Side chains at the interface of a minibinder and a HicB family protein

The target is a HicB family protein from Actinomycetota, possibly a single domain of it: MKTYQASVERDGKFWLIHIPGIGVTQARHLRELDEMARDLVVAMTGETPDSFSLEVTTRLPEEVQEHLRKAAQLRAESSRTQSEAAAEIRIAARQLVDAGLPLRDVGKLLGVSYQRAHQLAS

The starting binder has 72 residues: MLEIARVIFRFLRENFETLTPEELAAGLEELFGGGVRIEVEETEDYLIVRYRRVDSPEVEVVFFAKDRYRPQ

Structure prediction before any mutation:
Amino acid sequence: MKTYQASVERDGKFWLIHIPGIGVTQARHLRELDEMARDLVVAMTGETPDSFSLEVTTRLPEEVQEHLRKAAQLRAESSRTQSEAAAEIRIAARQLVDAGLPLRDVGKLLGVSYQRAHQLAS
Amino acid sequence: MLEIARVIFRFLRENFETLTPEELAAGLEELFGGGVRIEVEETEDYLIVRYRRVDSPEVEVVFFAKDRYRPQ
């Protein structure tokens, strides 16, 4: 089963649909993309509409793409720093237990529940 | 690369109900100052525009679904 690549970008009030090696068509609304792209492939190749797959990539304005890239960077950094903090707290919990503190006191000192202190010192 | 296609779509949207395929092709060639050769094929539901820049052997296709662009 053949897969066609379709790139989609905004053109005024319309969406421009480009399928390399096949051609270009347009849709007024995003919900029409699949139908319009299939019509284009069928018209140019003679294949039946259900005999192939489409992979659609929507091109966003560069400014929007930059904001999305920045958001992804910030989420990755947040995840990394959260993992580092968890590792440090685990070390602290283990050292307090090794020093002979009961888990309730460990939890109070670290600002976590008794159950959480138990997990961290395990 | 899609710049020519965008111009073709705009011209077709504005003129497809009033111009014949031959008039559409001539109008597009004039719009591009003779730098693009245009052939327009019409079927019941579509206009198929094949175009080629005169300095290139590459033929590109614009597929225009007439029914989808009529005023509501």

The target site combines a strand surface, including E9, D11, F14, L16, H18 and V24 to Q26, with a helix bearing E35, M36, D39, L40, A43 and M44. The binder's first helix lies across the strands, its third strand pairs with target V24, and a loop carrying binder R68 and Y69 reaches target F14, Q26 and M36.

Nothing here is measured: every structure and outcome is computed. Each candidate adds substitutions to the baseline, the best binder so far, and is compared with it.

By the model's reckoning, the G35E/Y46G/Y69F variant is a weaker binder than the baseline. In the binder's loop, F69 still lies against target F14 and Q26, but lacks the hydroxyl for tyrosine's hydrogen bond to the Q26 backbone. That loss may contribute, though so may the flexible glycine in the second strand. Binder position 35 stays clear of the target.

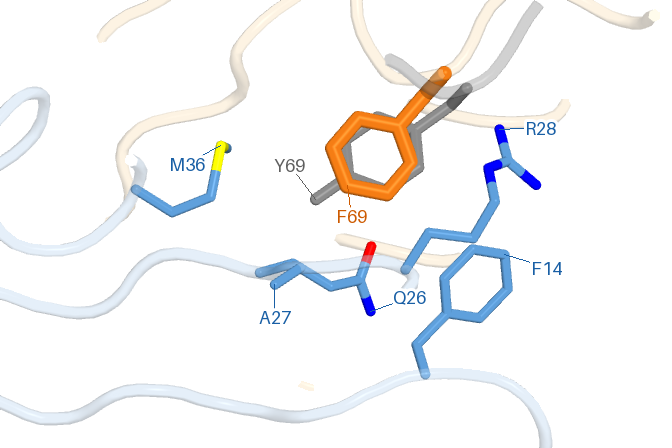
Y69F near target F14 and Q26, with the old side chain gray, the new one orange and target residues blue. Each close-up shows one of several predicted models, with close polar atoms joined by dashes; the discussion ignores those that don't recur across predictions.

Scoring L2R/R6S/Y69K suggests about unchanged binding, and the baseline stays. On the first helix, S6 gives up arginine's salt bridges to target E9 and D11, keeping a hydrogen bond to D11, while R2 takes over both bridges. The acidic patch can apparently be served from either position. K69 leaves target F14 and Q26 for M36.

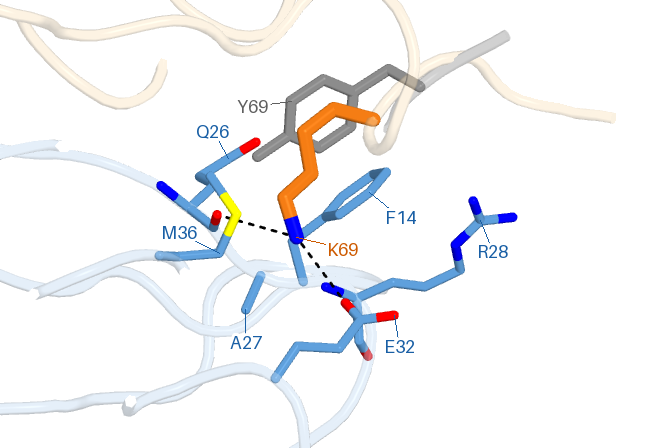
Y69K with target F14, Q26 and M36.

The interaction between the target and the L2F/R13K/Y46H variant is predicted to suffer greatly. F2 rests on target E9 and H18, leaving the L16 that leucine covered. Further along the helix, K13 retains target F14 but loses arginine's hydrogen bond to Q26. H46 makes no lasting contact. Either helix change could be costly.

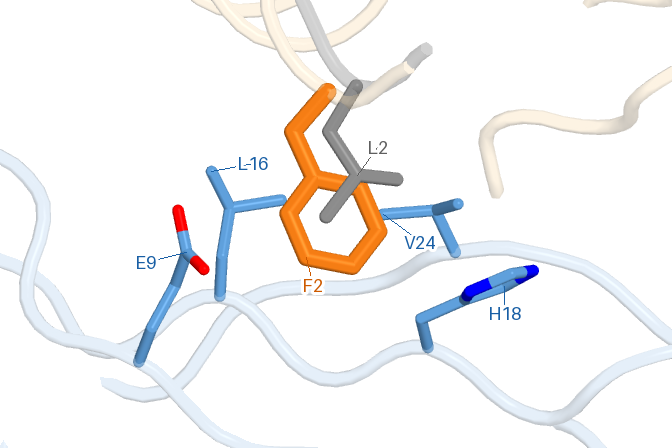
L2F among target E9, L16, H18 and V24.

Carrying A5R/R6E/R68V, the binder is expected to bind far worse than the baseline. E6 puts a negative charge beside target D11, where arginine made a salt bridge, and V68 cannot form the loop's bridge to target E35. R5 touches target V24 as alanine did. The loss of charge pairing at both ends of the site is a plausible cause.

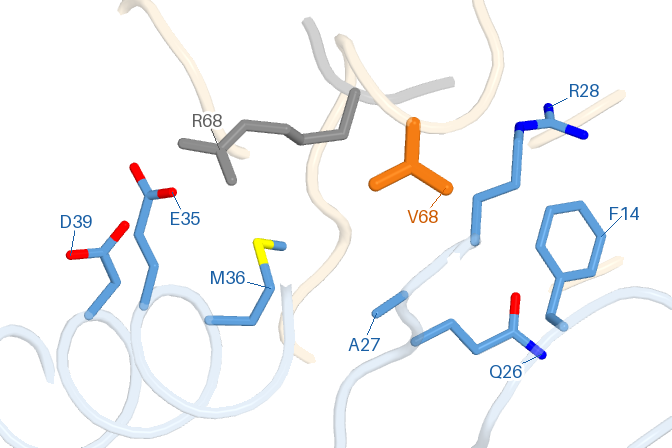
R68V with target F14, R28, E35 and M36.

Against the baseline, the L2M/R6N/Y69L variant loses on predicted affinity. M2 preserves contact with target L16 and H18, and L69 with F14 and Q26. The polar interactions fare differently: N6 makes no salt bridges, and L69 cannot hydrogen bond to the Q26 backbone. This time binder position 2 supplies no replacement charge.

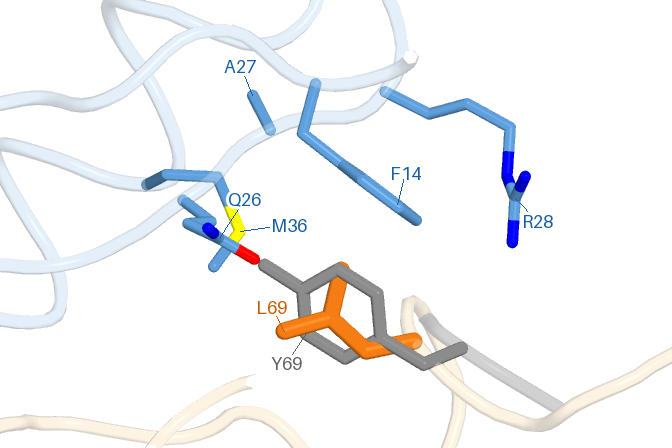
Y69L beside target F14 and Q26.

Binding is evaluated next for R6Y/F9A/R68H, which is predicted to hurt it badly. The ring of binder F9 spans target L16, V24, T25 and Q26, whereas alanine only grazes L16 and Q26, presumably leaving a gap. Y6 hydrogen bonds to target E9, but it and H68 both forfeit salt bridges. New bridges from binder R10 and R13 to target D11 seem insufficient compensation.

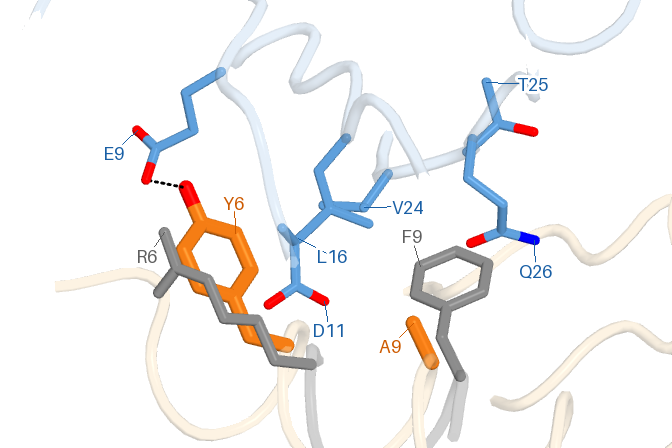
R6Y and F9A over target E9, D11, L16, V24 and Q26.

The model makes R13I/V61F a much weaker binder than the baseline. I13 keeps target F14, but its hydrocarbon side chain cannot hydrogen bond to Q26. In the third strand, F61 retains valine's backbone pairing with target V24 and its contact with M44, so the contacts reveal no cost of the larger ring.

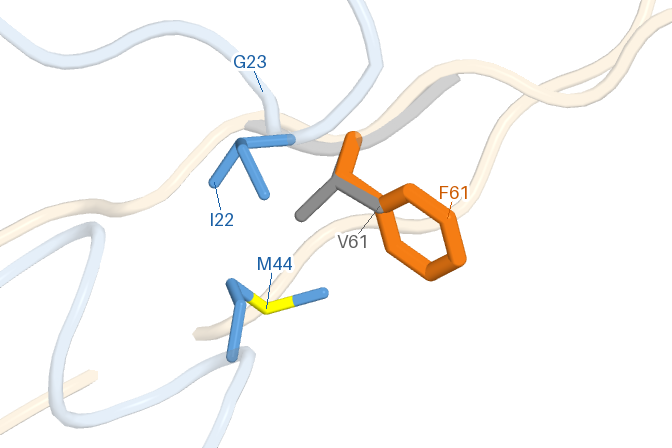
V61F near target I22, G23 and M44.

Scoring T43S/Y51F/F63Y suggests better binding, and this candidate becomes the baseline. Like phenylalanine, Y63 bonds through its backbone to target V24 and T25 and rests against T25, D39, L40 and A43. A hydroxyl may suit this partly polar spot, although it shows no new bond. Binder positions 43 and 51 lie off the interface. Elsewhere, binder L2 gains target V24, and binder R68 gains a backbone hydrogen bond to target R28 and a salt bridge to E32. No single substitution can be credited.

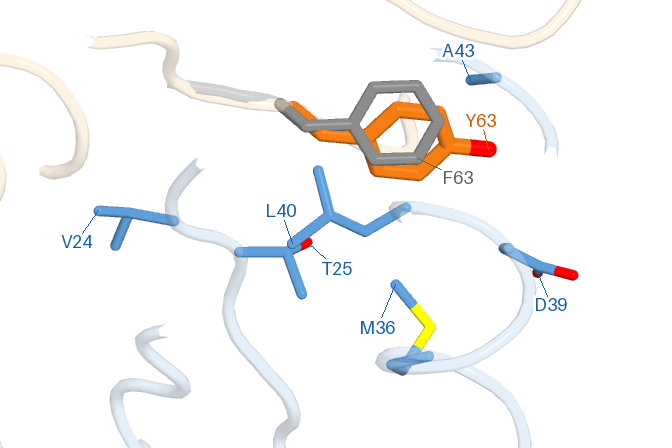
F63Y among target V24, T25, D39, L40 and A43.

The interaction between the target and the R6L/F9Y/Y63Q variant is expected to weaken sharply. The model cannot place this binder reliably, so only the old contacts guide us. Leucine cannot make the salt bridge to target D11, glutamine removes the ring lying against target L40 and A43, and Y9 adds a hydroxyl where phenylalanine covered L16 and V24.

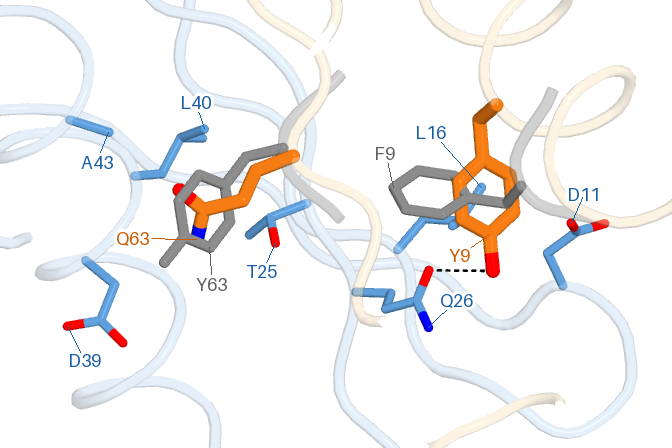
Y63Q and F9Y with target L16, T25, Q26, D39 and L40.

With F9V/I48R/R68M, the binder is predicted to bind much worse than the baseline. V9 reaches only target L16. M68 finds contacts along target F14 and Q26 to R28, but surrenders the salt bridges to E32 and E35. In the second strand, R48 loses isoleucine's light touch on target M44. The new loop contacts apparently cannot offset these losses.

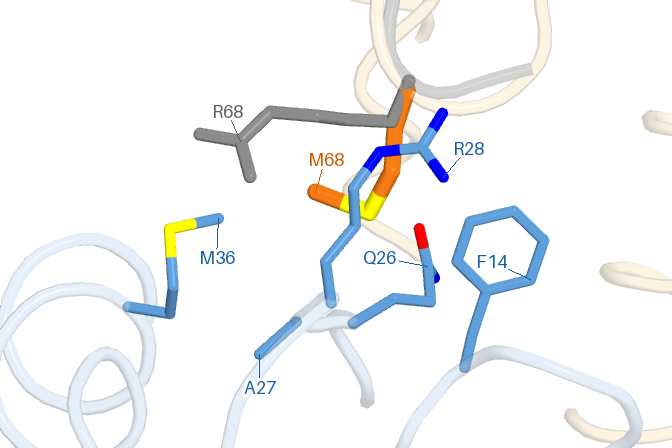
R68M near target F14, Q26, A27 and R28, with the old binder laid onto the new pose.

Against the baseline, the A5I/R6H variant roughly ties on computed affinity and is not carried forward. H6 replaces the salt bridge to target D11 with a hydrogen bond, while the larger I5 reaches target L16 as well as V24. Added hydrophobic contact may balance the lost charge, or a hydrogen bond may be enough here.

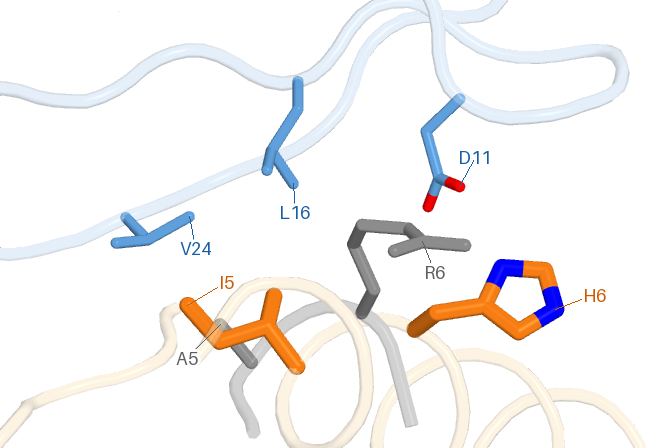
R6H and A5I with target D11, L16 and V24.

For F9L/R13L, the evaluation predicts harm to binding. L9 retains only target Q26 from the broad patch under phenylalanine. L13 stays against target F14 without bonding to Q26, and binder Y69 also loses its hydrogen bond to that residue. Hydrophobicity alone seems a poor substitute for the ring's breadth and arginine's polar tip.

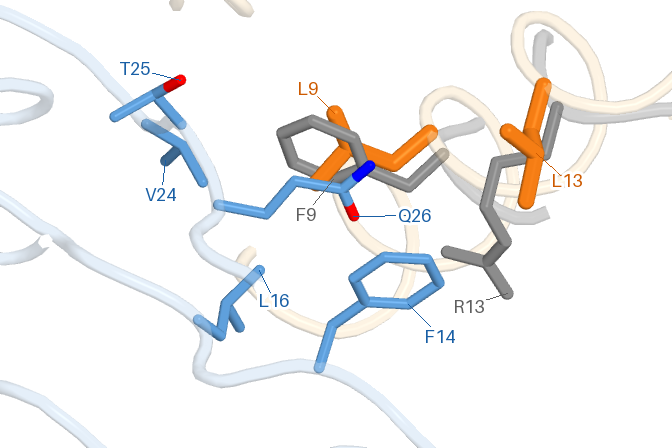
F9L and R13L over target F14, L16, V24 and Q26.

By the model's estimate, L2Q/F9V/R13K is a far weaker binder than the baseline. Its placement is too uncertain for new contacts to be read. Glutamine is more polar than the leucine that covered target L16, H18 and V24, valine is much smaller than phenylalanine, and lysine replaces the arginine bonded to target Q26. Together they probably loosen the first helix.

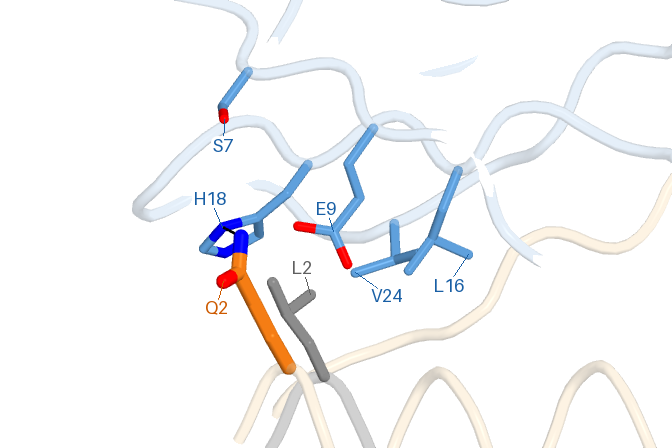
L2Q near target E9, L16, H18 and V24.

Scoring F9S/A65W/R68I suggests much poorer binding, again without a trustworthy arrangement of the complex. Serine removes the helix's central ring, and isoleucine cannot pair with target E32 or E35. Tryptophan adds bulk in the third strand where alanine just brushed target M36, but its own effect cannot be separated.

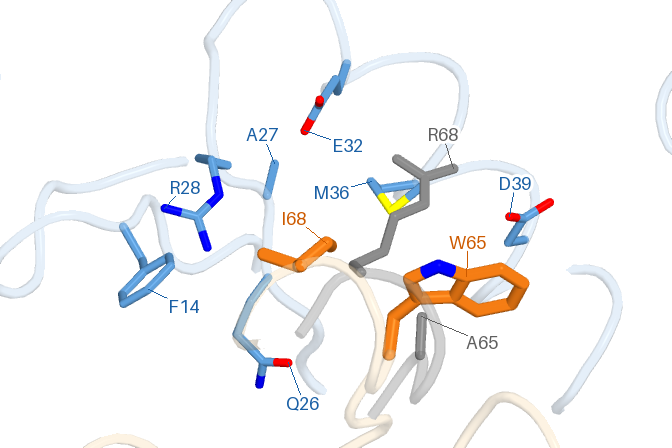
R68I and A65W with target R28, E32, M36 and D39.

The modelled interaction between the target and the R13K/I48V/E60T variant suffers. K13 only skims target F14 and makes no bond to Q26, so charge alone does not reproduce arginine's contacts. In the third strand, T60 loses glutamate's hydrogen bond to target H18 and its contact with V24. V48 does settle against target M44, but the polar losses may outweigh that.

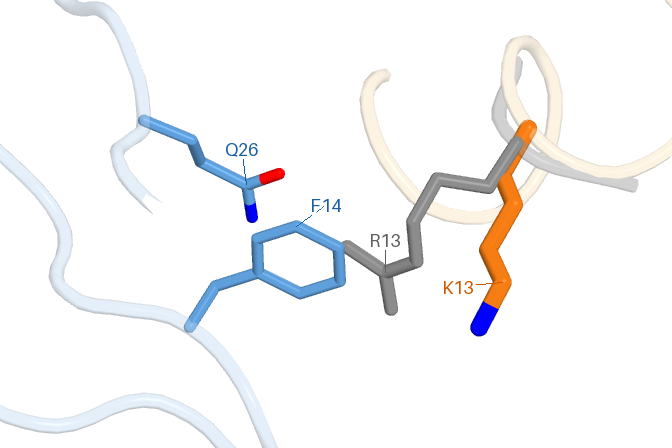
R13K beside target F14 and Q26.

Carrying T20S/I48L, the binder is predicted to bind better, and it becomes the baseline. L48 sits against target M44, which isoleucine hardly reached; leucine's different branching may fit the flexible, hydrophobic methionine better. Binder Y46 also gains target A43, and binder R6 a hydrogen bond to the backbone of target R10. Binder position 20 is away from the target, though an indirect contribution remains possible.

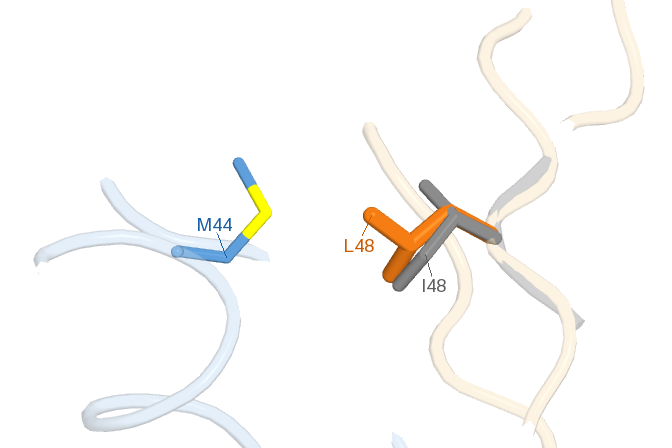
I48L beside target M44.

Against this baseline, L2F/R13S/V61S loses heavily on predicted affinity. F2 again lies on target E9 and H18, abandoning L16 and V24. The short S13 holds neither target F14 nor Q26. S61 keeps the strand pairing and target M44, but neighbouring binder E60 loses target H18 and V24. Both helix and strand thus appear less well seated.

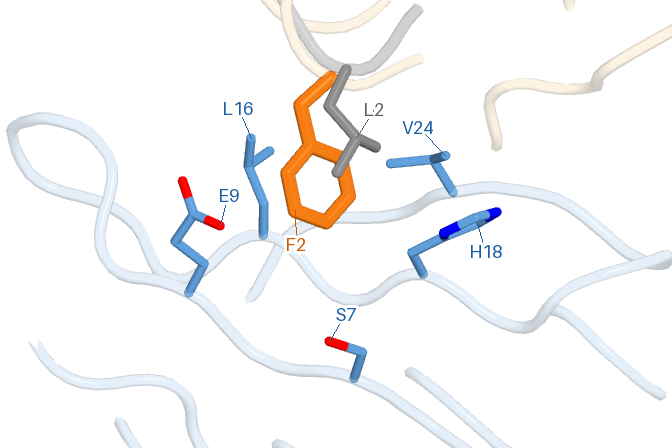
L2F with target E9, L16, H18 and V24.

The evaluation of R6E/V61L predicts a large loss of binding. E6 trades salt bridges to target E9 and D11, and the hydrogen bond to the R10 backbone, for a like charge beside D11. L61 preserves valine's contacts with target V24 and M44. Repulsion is the readiest explanation, and it fits the earlier R6E candidate, though leucine may share the cost.

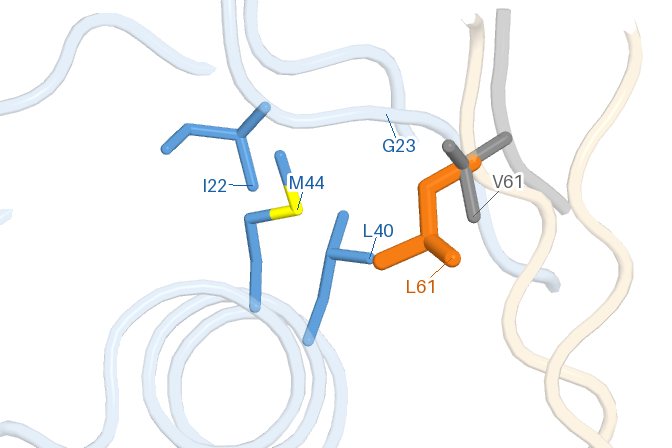
V61L near target I22, G23, L40 and M44.

In the model, the A5Y/R6Y/Y69Q variant is a weaker binder than the baseline. Y5 covers target L16 and V24, but binder L2 loses target H18 and V24, perhaps displaced by the ring. Y6 touches target D11 without arginine's polar bonds, and Q69 lets go of target F14, Q26 and R28.

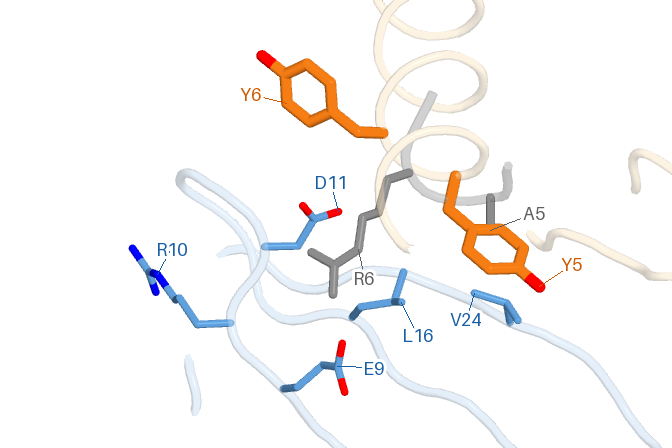
R6Y and A5Y with target E9, D11, L16 and V24.

The best design overall combines T43S/Y51F/F63Y with T20S/I48L. It is predicted to bind far better than the start, with a confidently modelled interface.

Its sequence is: MLEIARVIFRFLRENFETLSPEELAAGLEELFGGGVRIEVEESEDYLLVRFRRVDSPEVEVVYFAKDRYRPQ

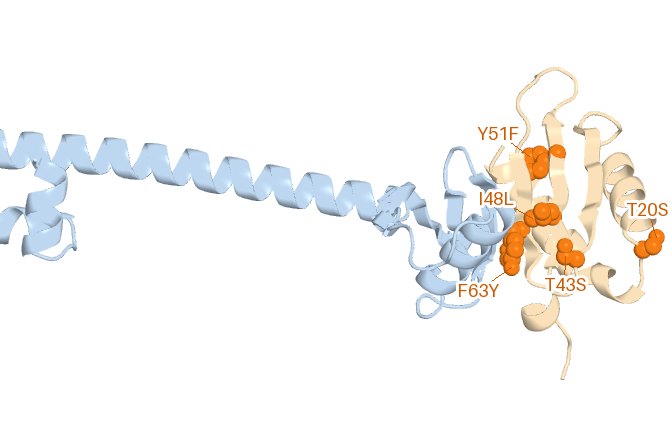
The whole final complex, with the target pale blue, the binder pale orange and side chains that differ from the start as orange spheres.

What the predictions favor against this target must be inferred from substitutions made in groups. On the first helix, they favor leucine at 2 and phenylalanine at 9 to cover target L16 and V24, and arginine at 13 to touch target F14 and bond to Q26. Every candidate that replaces binder F9 or R13 is predicted to bind worse. The acidic patch at target E9 and D11 suits arginine at 6, although serine and histidine, which hydrogen bond to D11, are tolerated alongside other changes.

In the binder's strands, the predictions favor backbone pairing with target V24 through V61 and Y63, the ring of Y63 against the target helix, L48 against target M44, and E60 bonded to target H18. In the loop, they favor arginine at 68 for target E32 and E35. Tyrosine at 69 serves target F14 and Q26, though one candidate with lysine there holds level. The changes to avoid are a negative charge at binder position 6, a smaller side chain at 9, and loss of the arginines at 13 and 68.